**Engineer:** This site on Cas2, a CRISPR-associated protein from the Terrabacteria group, sets a patch of nonpolar helical side chains among charged and polar ones. A binder has to cover the patch while leaving its polar neighbours with partners or water.

The target sequence is: MNKYVVSYDLNKEGQRYDLIIHFLKRLPIAIKVLESCWLVKTDKSIDELSDNINTILDSNDEYLVVKFDDFPYGFLHKETIQKINEEF

The starting minibinder, 79 residues long, is: GPAPEYMKINDTISAELTVEVDEPHDRLLLEFIVSDPTATDDDLKRFVAKMAGVFDQVLEYKIGRSEDGKYPALNIIVN

Co-folded model of the target and the binder:
């Protein structure tokens, strides 16, 4: 599976927030690492993943998807680091 | 609850979106009240197909009318 960082900045709190969270949660592996930043694994290409997110978000919302190969790490809650170690 | 949010059904048609999280079943209940009273069932079915391509599974959908009967309504259950 491909590994991605997905980060978003929504202009409005509300309904779009529930949509993007549900979408990301249903990917084969998904860890919310920061308030609006996720690490995910999926067989989707970056183009497919971006098309899905474009359907969910408003034209005024912003997001970034980055494919990566290295092991992700940072200064995070212990439970979050444990999930990363288990899944990535 | 939160203020209504609008979402484009296609390039020319928007709908008012309401999302309910069904936590016991880990699914979303989506309601769209379509702002254009002339929107067709085909417009809405194409949007359902788009949503089914985004989410893991659309469990069901229903095309109807708003409570006042003026606007098309679309309800979708997403797994």
């Amino acid at each position: 599976m491909n590994k991605y960082v997905v980060s978003y900045d929504l202009n409005k709190e509300g309904q779009r927030y529930d949509l993007i969270i549900h979408f990301l949660k249903r990917l084969p592996i998904a860890i919310k690492v920061l308030e609006s930043c996720w690490l995910v694994k999926t067989d989707k290409s970056i183009d497919e993943l971006s098309d899905n997110i474009n359907t969910i978000l408003d034209s005024n919302d912003e997001y970034l998807v980055v494919k990566f190969d290295d092991f992700p790490y940072g200064f995070l809650h212990k439970e979050t680091i444990q999930k990363i170690n288990e899944e990535f | 609850g939160p203020a209504p949010e609008y979402m484009k059904i296609n390039d020319t048609i928007s709908a008012e979106l309401t999302v309910e999280v069904d936590e016991p079943h880990d699914r979303l209940l989506l309601e769209f009240i379509v702002s254009d009273p002339t929107a067709t069932d085909d417009d809405l079915k194409r949007f359902v197909a788009k949503m089914a391509g985004v989410f893991d599974q659309v469990l069901e959908y229903k095309i109807g009318r708003s409570e006042d009967g003026k606007y098309p309504a679309l309800n979708i259950i997403v797994n």

How do they meet?

**Analyst:** All the structures and binding outcomes here are computed predictions, and none is a measurement. The binder's first two strands run beside target Q15 and R16, with a salt bridge from binder E5 to R16. Binder V19, L28 and L30 cover target L19. On the binder's helix, V54 and F55 lie against target F23 and I56, while binder D26 pairs with target K25 and R26.

**Engineer:** What happens to the binder with E5K, V19K, R27N and V54G?

**Analyst:** Predicted binding is greatly reduced, and the variant has no reliable placement. E5K reverses the charge facing target R16, V19K brings a charge to target L19, and V54G strips away a packing side chain. Any of these could hurt, but their effects cannot be separated.

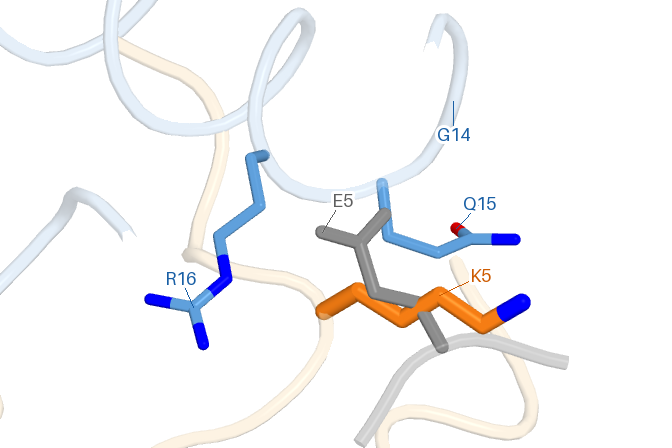
E5K is shown near target G14, Q15 and R16, with the variant laid onto the earlier pose, the old side chain gray, the new one orange and target residues blue. Only one of the repeated predictions is pictured each time, with dashes for its possible hydrogen bonds; a bond that most other predictions lack is treated as absent in the text.

**Engineer:** Back on the starting design, what about A3E with T18S?

**Analyst:** This variant is predicted to bind better and becomes the best design so far. Binder A3, in a loop, has no steady contact, whereas E3 forms a salt bridge with target K12. Binder position 18 only grazes target Q15 either way. The charge pair is a plausible cause, though neither edit is isolated.

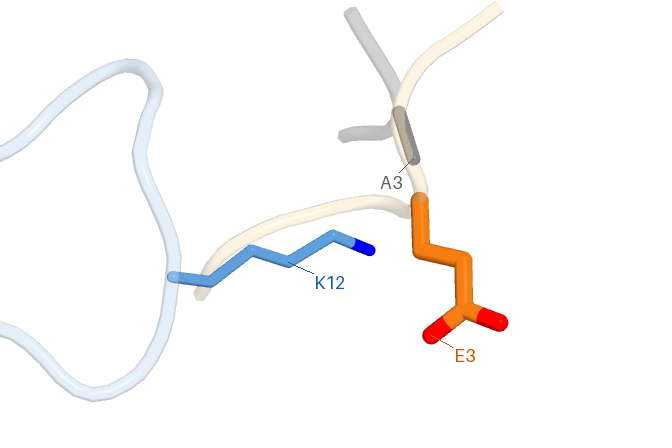
A3E is shown with target K12.

**Engineer:** And adding L28R in the third strand?

**Analyst:** It is predicted to diminish binding sharply. The leucine rests on target L19 and H22. Arginine gains a salt bridge to target D18 and a hydrogen bond to H22, but leaves L19. The pose shifts, and binder E5 loses target Q15 and R16. The new polar contacts apparently do not repay those losses.

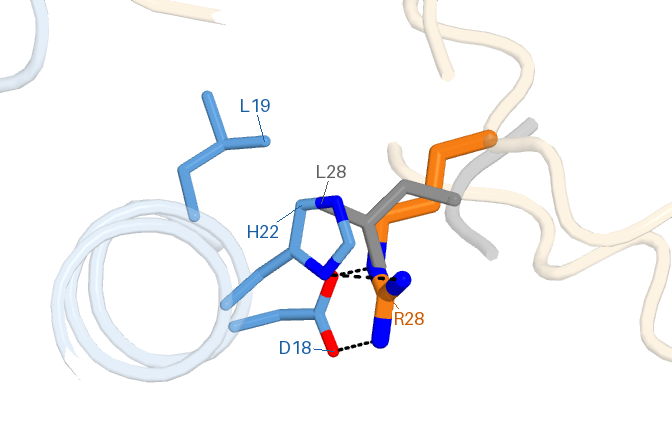
L28R is shown with target D18, L19 and H22.

**Engineer:** What does V78I do in the fifth strand?

**Analyst:** Predicted binding is improved, and the edit is kept. Both side chains only brush target H22, but binder D26 gains a backbone hydrogen bond to target R26. The extra carbon may help indirectly, by adjusting how this edge of the binder sits.

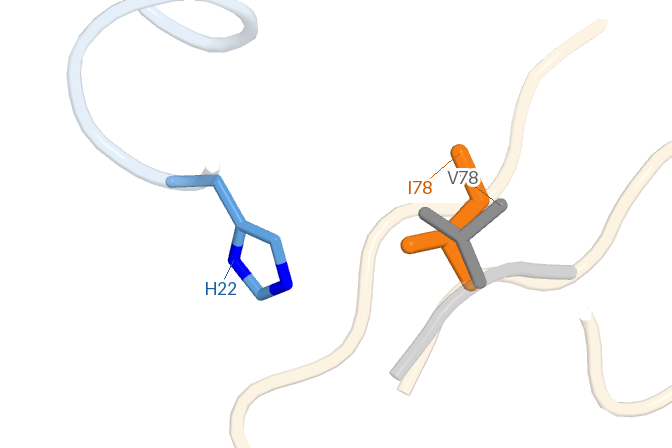
V78I is shown beside target H22.

**Engineer:** How about L28F, L30A, K50Y and M51F together?

**Analyst:** The variant is predicted to bind far worse, with no dependable pose. Both binder leucines over target L19 change size, while two helix positions near target T55 acquire bulky rings. The surfaces probably stop fitting, though no single edit can be blamed.

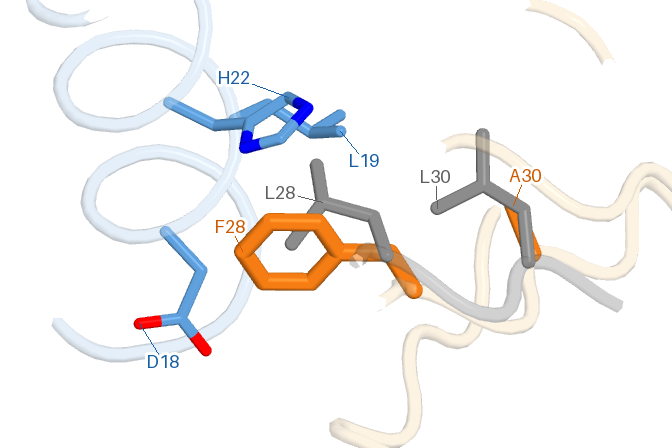
L28F and L30A are shown with target D18, L19 and H22.

**Engineer:** And S18N with V54T?

**Analyst:** Predicted binding drops steeply. Binder position 18 still grazes target Q15. Binder T54 keeps valine's contacts with target F23, N52 and I56 but loses T55, and binder E5 loses its salt bridge to target R16. Threonine resembles valine in shape, so the cost may lie in burying its hydroxyl, although S18N could contribute.

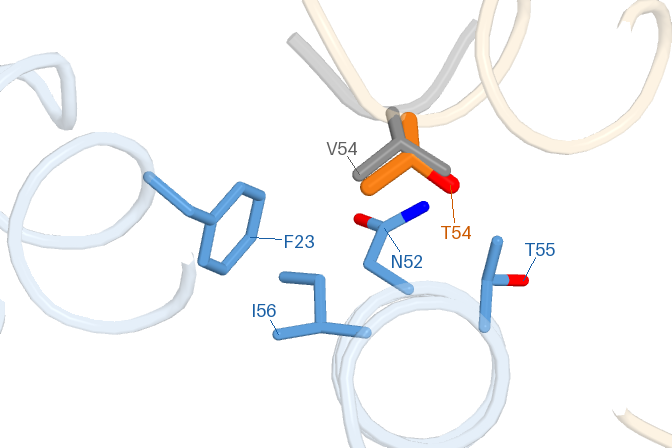
V54T is shown with target F23, N52, T55 and I56.

**Engineer:** What about S18L alone, in the second strand?

**Analyst:** It is predicted to bind much worse. The serine hardly meets target Q15, yet with leucine the binder finds no convincing placement. The contacts do not explain so large an effect.

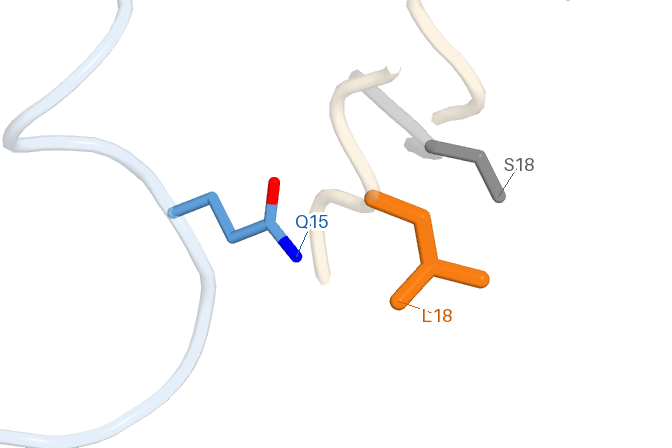
S18L is shown beside target Q15.

**Engineer:** Suppose the edits are E5G, Y6K, L30Y and D56V.

**Analyst:** Predicted binding is heavily reduced, again without a trustworthy pose. Glycine removes the charge that pairs with target R16 and may loosen the strand where binder Y6 makes a backbone hydrogen bond to that arginine. Tyrosine may also crowd target L19. The individual effects remain unresolved.

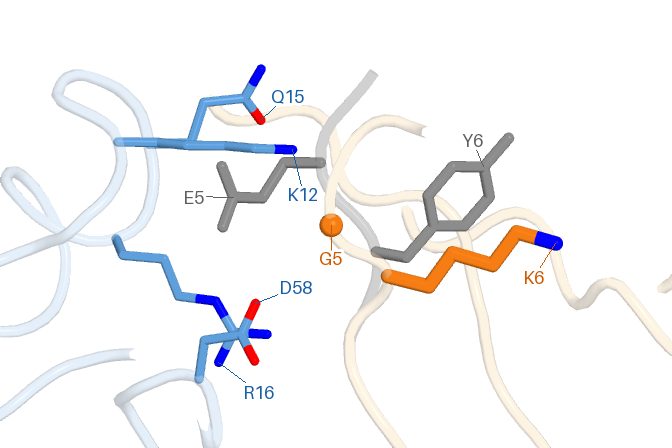
E5G and Y6K are shown near target K12, Q15, R16 and D58, with the variant laid onto the earlier pose.

**Engineer:** How do G1N, S18R, P72K and I78V fare?

**Analyst:** This variant is predicted to bind worse. Before and after, binder positions 1, 18 and 78 merely skim target E13, Q15 and H22, respectively, and binder position 72 has no steady contact. Undoing the helpful V78I could account for the decline, but the other edits may share in it.

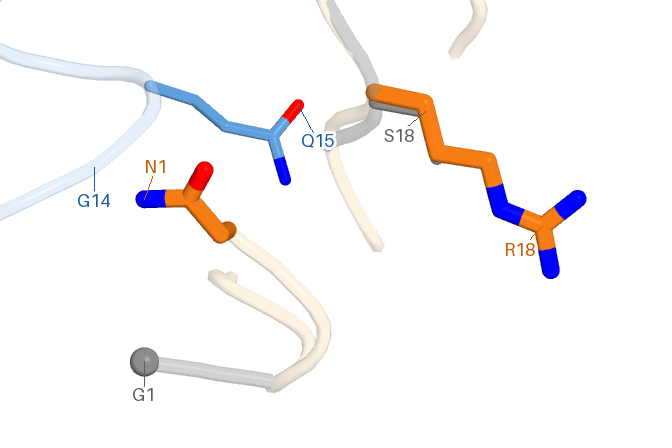
S18R and G1N are shown with target G14 and Q15.

**Engineer:** And T12N?

**Analyst:** Predicted binding is essentially unchanged, so the best design so far keeps T12. Neither residue at this loop position holds a contact with the target, which fits a neutral exchange of small polar side chains.

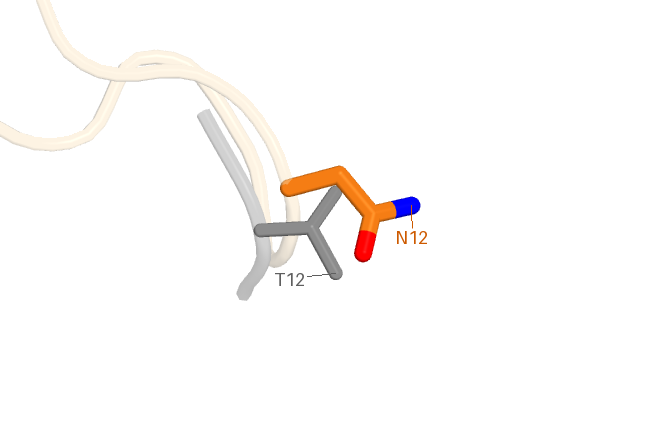
T12N is shown, with no target residue near enough to draw.

**Engineer:** What does I78A do?

**Analyst:** It is predicted to diminish binding greatly. Alanine, like isoleucine, only brushes target H22. Although some contacts form elsewhere, binder D26 loses its backbone bond to target R26, binder F55 leaves target F23, and binder E5 loses its salt bridge to target R16. With isoleucine ahead of both valine and alanine, bulk here seems to support the wider interface.

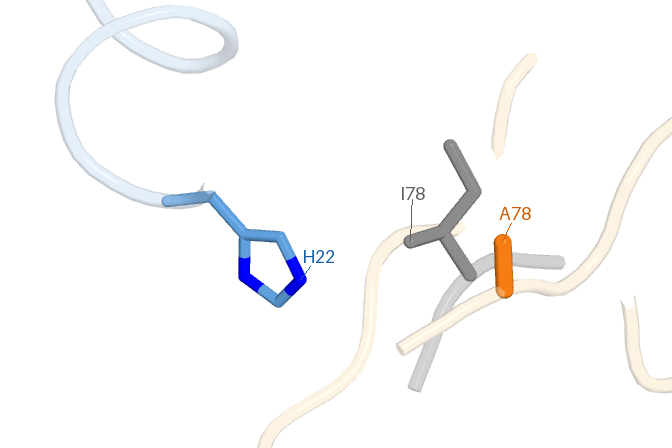
I78A is shown beside target H22.

**Engineer:** What about Q57M, in the loop after the helix?

**Analyst:** That edit is predicted to boost binding and is carried forward. Glutamine has no steady contact, and methionine just reaches target R26. Meanwhile binder D56 gains a salt bridge to target K44, binder I78 a backbone hydrogen bond to target H22, and binder L28 contact with target D18. Some packing on target L19 and I56 is lost, so the benefit may come from an altered fit overall.

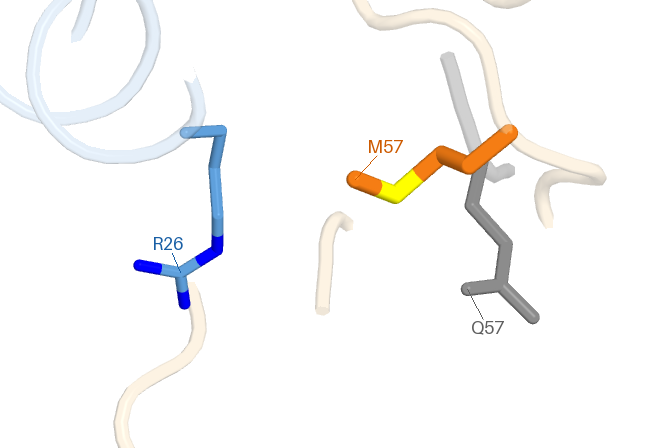
Q57M is shown with target R26.

**Engineer:** From there, what of P4A, M57Q, N75F and I78V?

**Analyst:** Predicted binding is much reduced. The edits at binder positions 4 and 75 leave their contacts as they are, while the other two reverse earlier gains. The backbone bond from binder position 78 to target H22 disappears, as does the salt bridge to target K44. Packing on target L19 and I56 returns but evidently does not compensate.

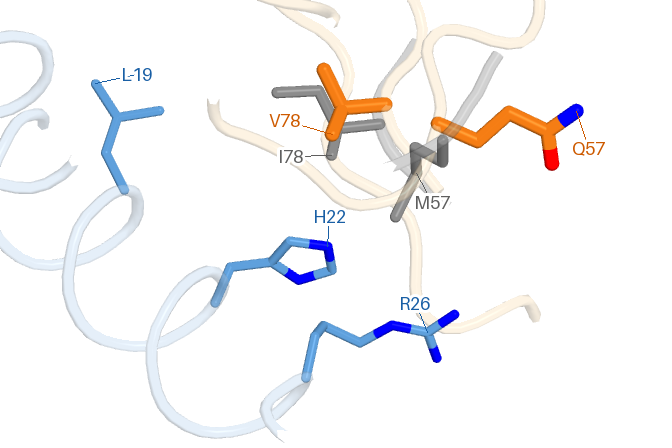
I78V and M57Q are shown with target L19, H22 and R26.

**Engineer:** And T12N, S18R, F32G and A49K?

**Analyst:** The combination is predicted to bind far worse. Binder R18 makes a backbone hydrogen bond to target Q15, which serine only grazes, but the salt bridge to target K44 is lost. The other edited positions have no steady target contact. Glycine might destabilize the third strand, though the contacts do not establish that.

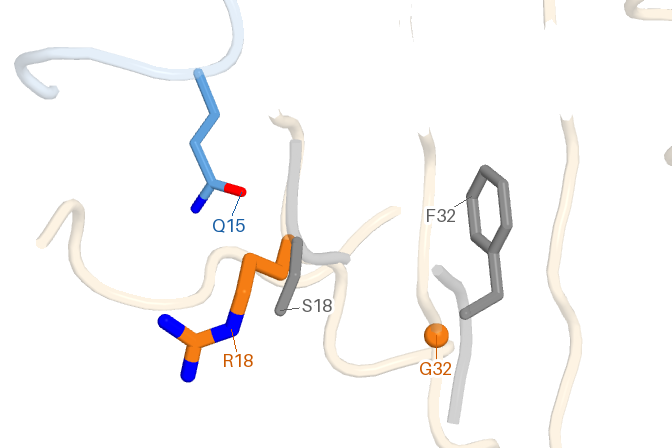
S18R and F32G are shown with target Q15.

**Engineer:** What happens with I78V and N79Q at the binder's end?

**Analyst:** Predicted binding falls a long way. Binder I78 and N79 both make backbone hydrogen bonds to target H22, and N79 also to target R26. These give way to a light touch on H22 and packing against R26, and binder D26 loses its backbone bond to that arginine. The terminus seems to act as an anchor, though the share due to N79Q is unknown.

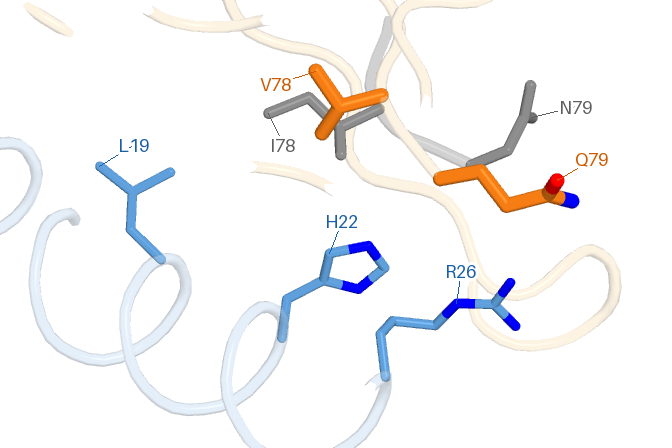
N79Q and I78V are shown with target L19, H22 and R26.

**Engineer:** How about E5D, T12G, V21N and F32L?

**Analyst:** Predicted binding is improved, and all four enter the best design so far. Binder D5 keeps the salt bridge to target R16 and trades glutamate's packing for a hydrogen bond to target Q15, despite lying near the like charge of target D58. Binder N21 largely gives up valine's contact with target D18, and binder positions 12 and 32 stay off the interface. Binder L17 gains a backbone bond to target Q15 and packing on R16, while binder V19 regains target L19. The credit belongs to the set.

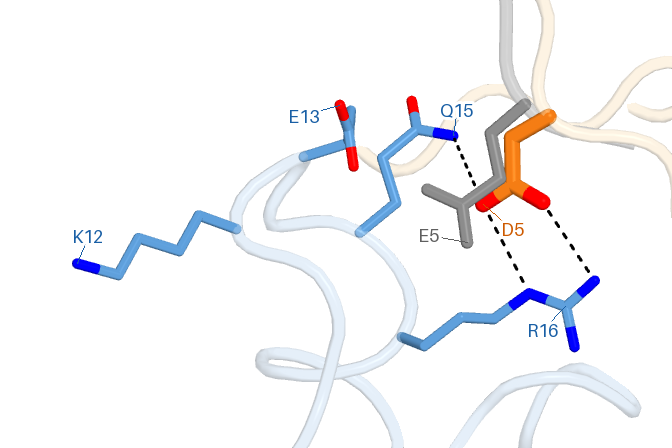
E5D is shown with target K12, E13, Q15 and R16.

**Engineer:** What does V19R do on that background?

**Analyst:** It is predicted to bind much worse. Valine lies against target Q15 and L19 and makes a backbone hydrogen bond to Q15. Arginine holds no steady contact, and the pose shifts, taking binder M7 and L17 off target R16. A long charged side chain probably cannot be accommodated against that leucine.

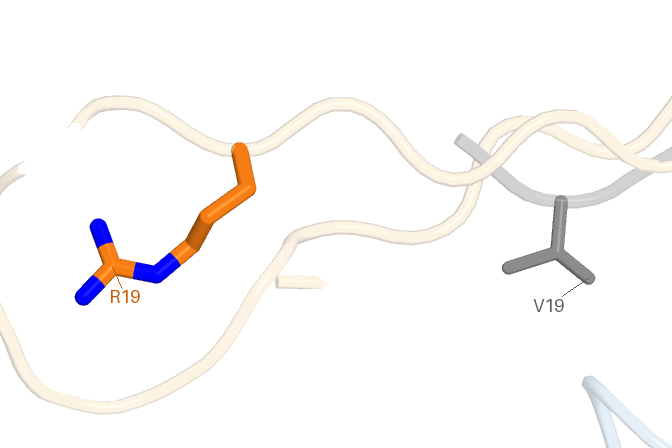
V19R is shown with the old binder laid onto the new pose and no target residue near enough to draw.

**Engineer:** And V54Y on the helix?

**Analyst:** Predicted binding is sharply reduced. Valine nestles among target F23, N52, T55 and I56, whereas tyrosine keeps only N52. A salt bridge gained between binder D26 and target K25 does not rescue it. The ring is probably too large for this hollow.

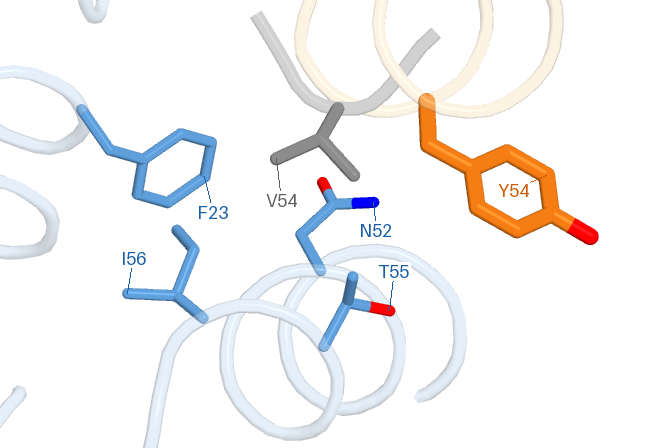
V54Y is shown with target F23, N52, T55 and I56.

**Engineer:** What about M7D in the first strand?

**Analyst:** It is predicted to diminish binding severely. Methionine lies along target R16. Aspartate might seem a natural partner for arginine, but it ends up near target D58, and R16 loses both its salt bridge with binder D5 and its backbone bond with binder Y6. Charge repulsion and lost packing are the likely causes.

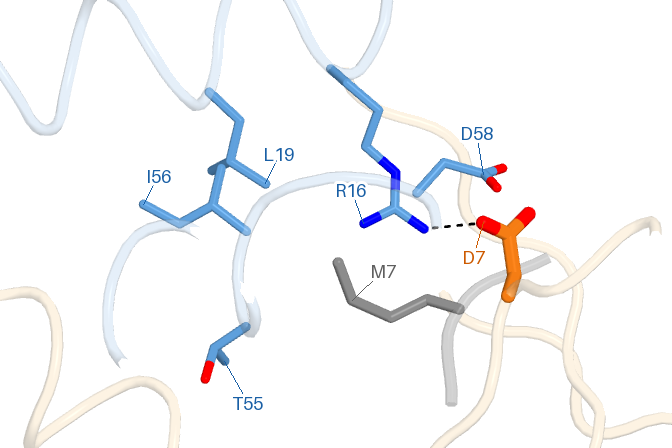
M7D is shown with target R16, L19, T55, I56 and D58.

**Engineer:** Which design is best overall?

**Analyst:** The one carrying A3E, E5D, T12G, T18S, V21N, F32L, Q57M and V78I. It is predicted to bind far better than the start, with a confidently modelled interface.

Its sequence is: GPEPDYMKINDGISAELSVENDEPHDRLLLELIVSDPTATDDDLKRFVAKMAGVFDMVLEYKIGRSEDGKYPALNIIIN

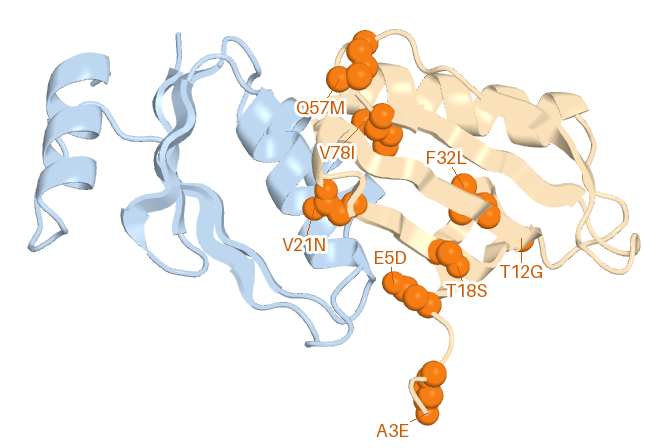
The whole final complex is shown with the target pale blue, the binder pale orange and side chains that differ from the start as orange spheres.

**Engineer:** So what does this target want from a binder?

**Analyst:** The predictions favor a closely fitted nonpolar centre: aliphatic side chains at binder positions 19, 28 and 30 over target L19, binder F55 against target H22 and F23, and a compact valine at binder position 54 among target F23, N52, T55 and I56.

Around it, they favor acids at binder positions 5, 26 and 56, facing target R16, R26 and K44, with nonpolar binder M7 and L17 along R16. Backbone hydrogen bonds secure both edges, from binder Y6, L17 and V19 to target Q15 or R16, and from binder I78 and N79 to target H22. Isoleucine at binder position 78 and methionine at 57 are preferred despite little direct packing.

They argue against arginine at binder positions 19 or 28, an acid at 7, leucine at 18, a smaller side chain at 78 and a bulky ring at 54. Glycine and threonine at 54 are also suspect, though both appear only alongside other edits.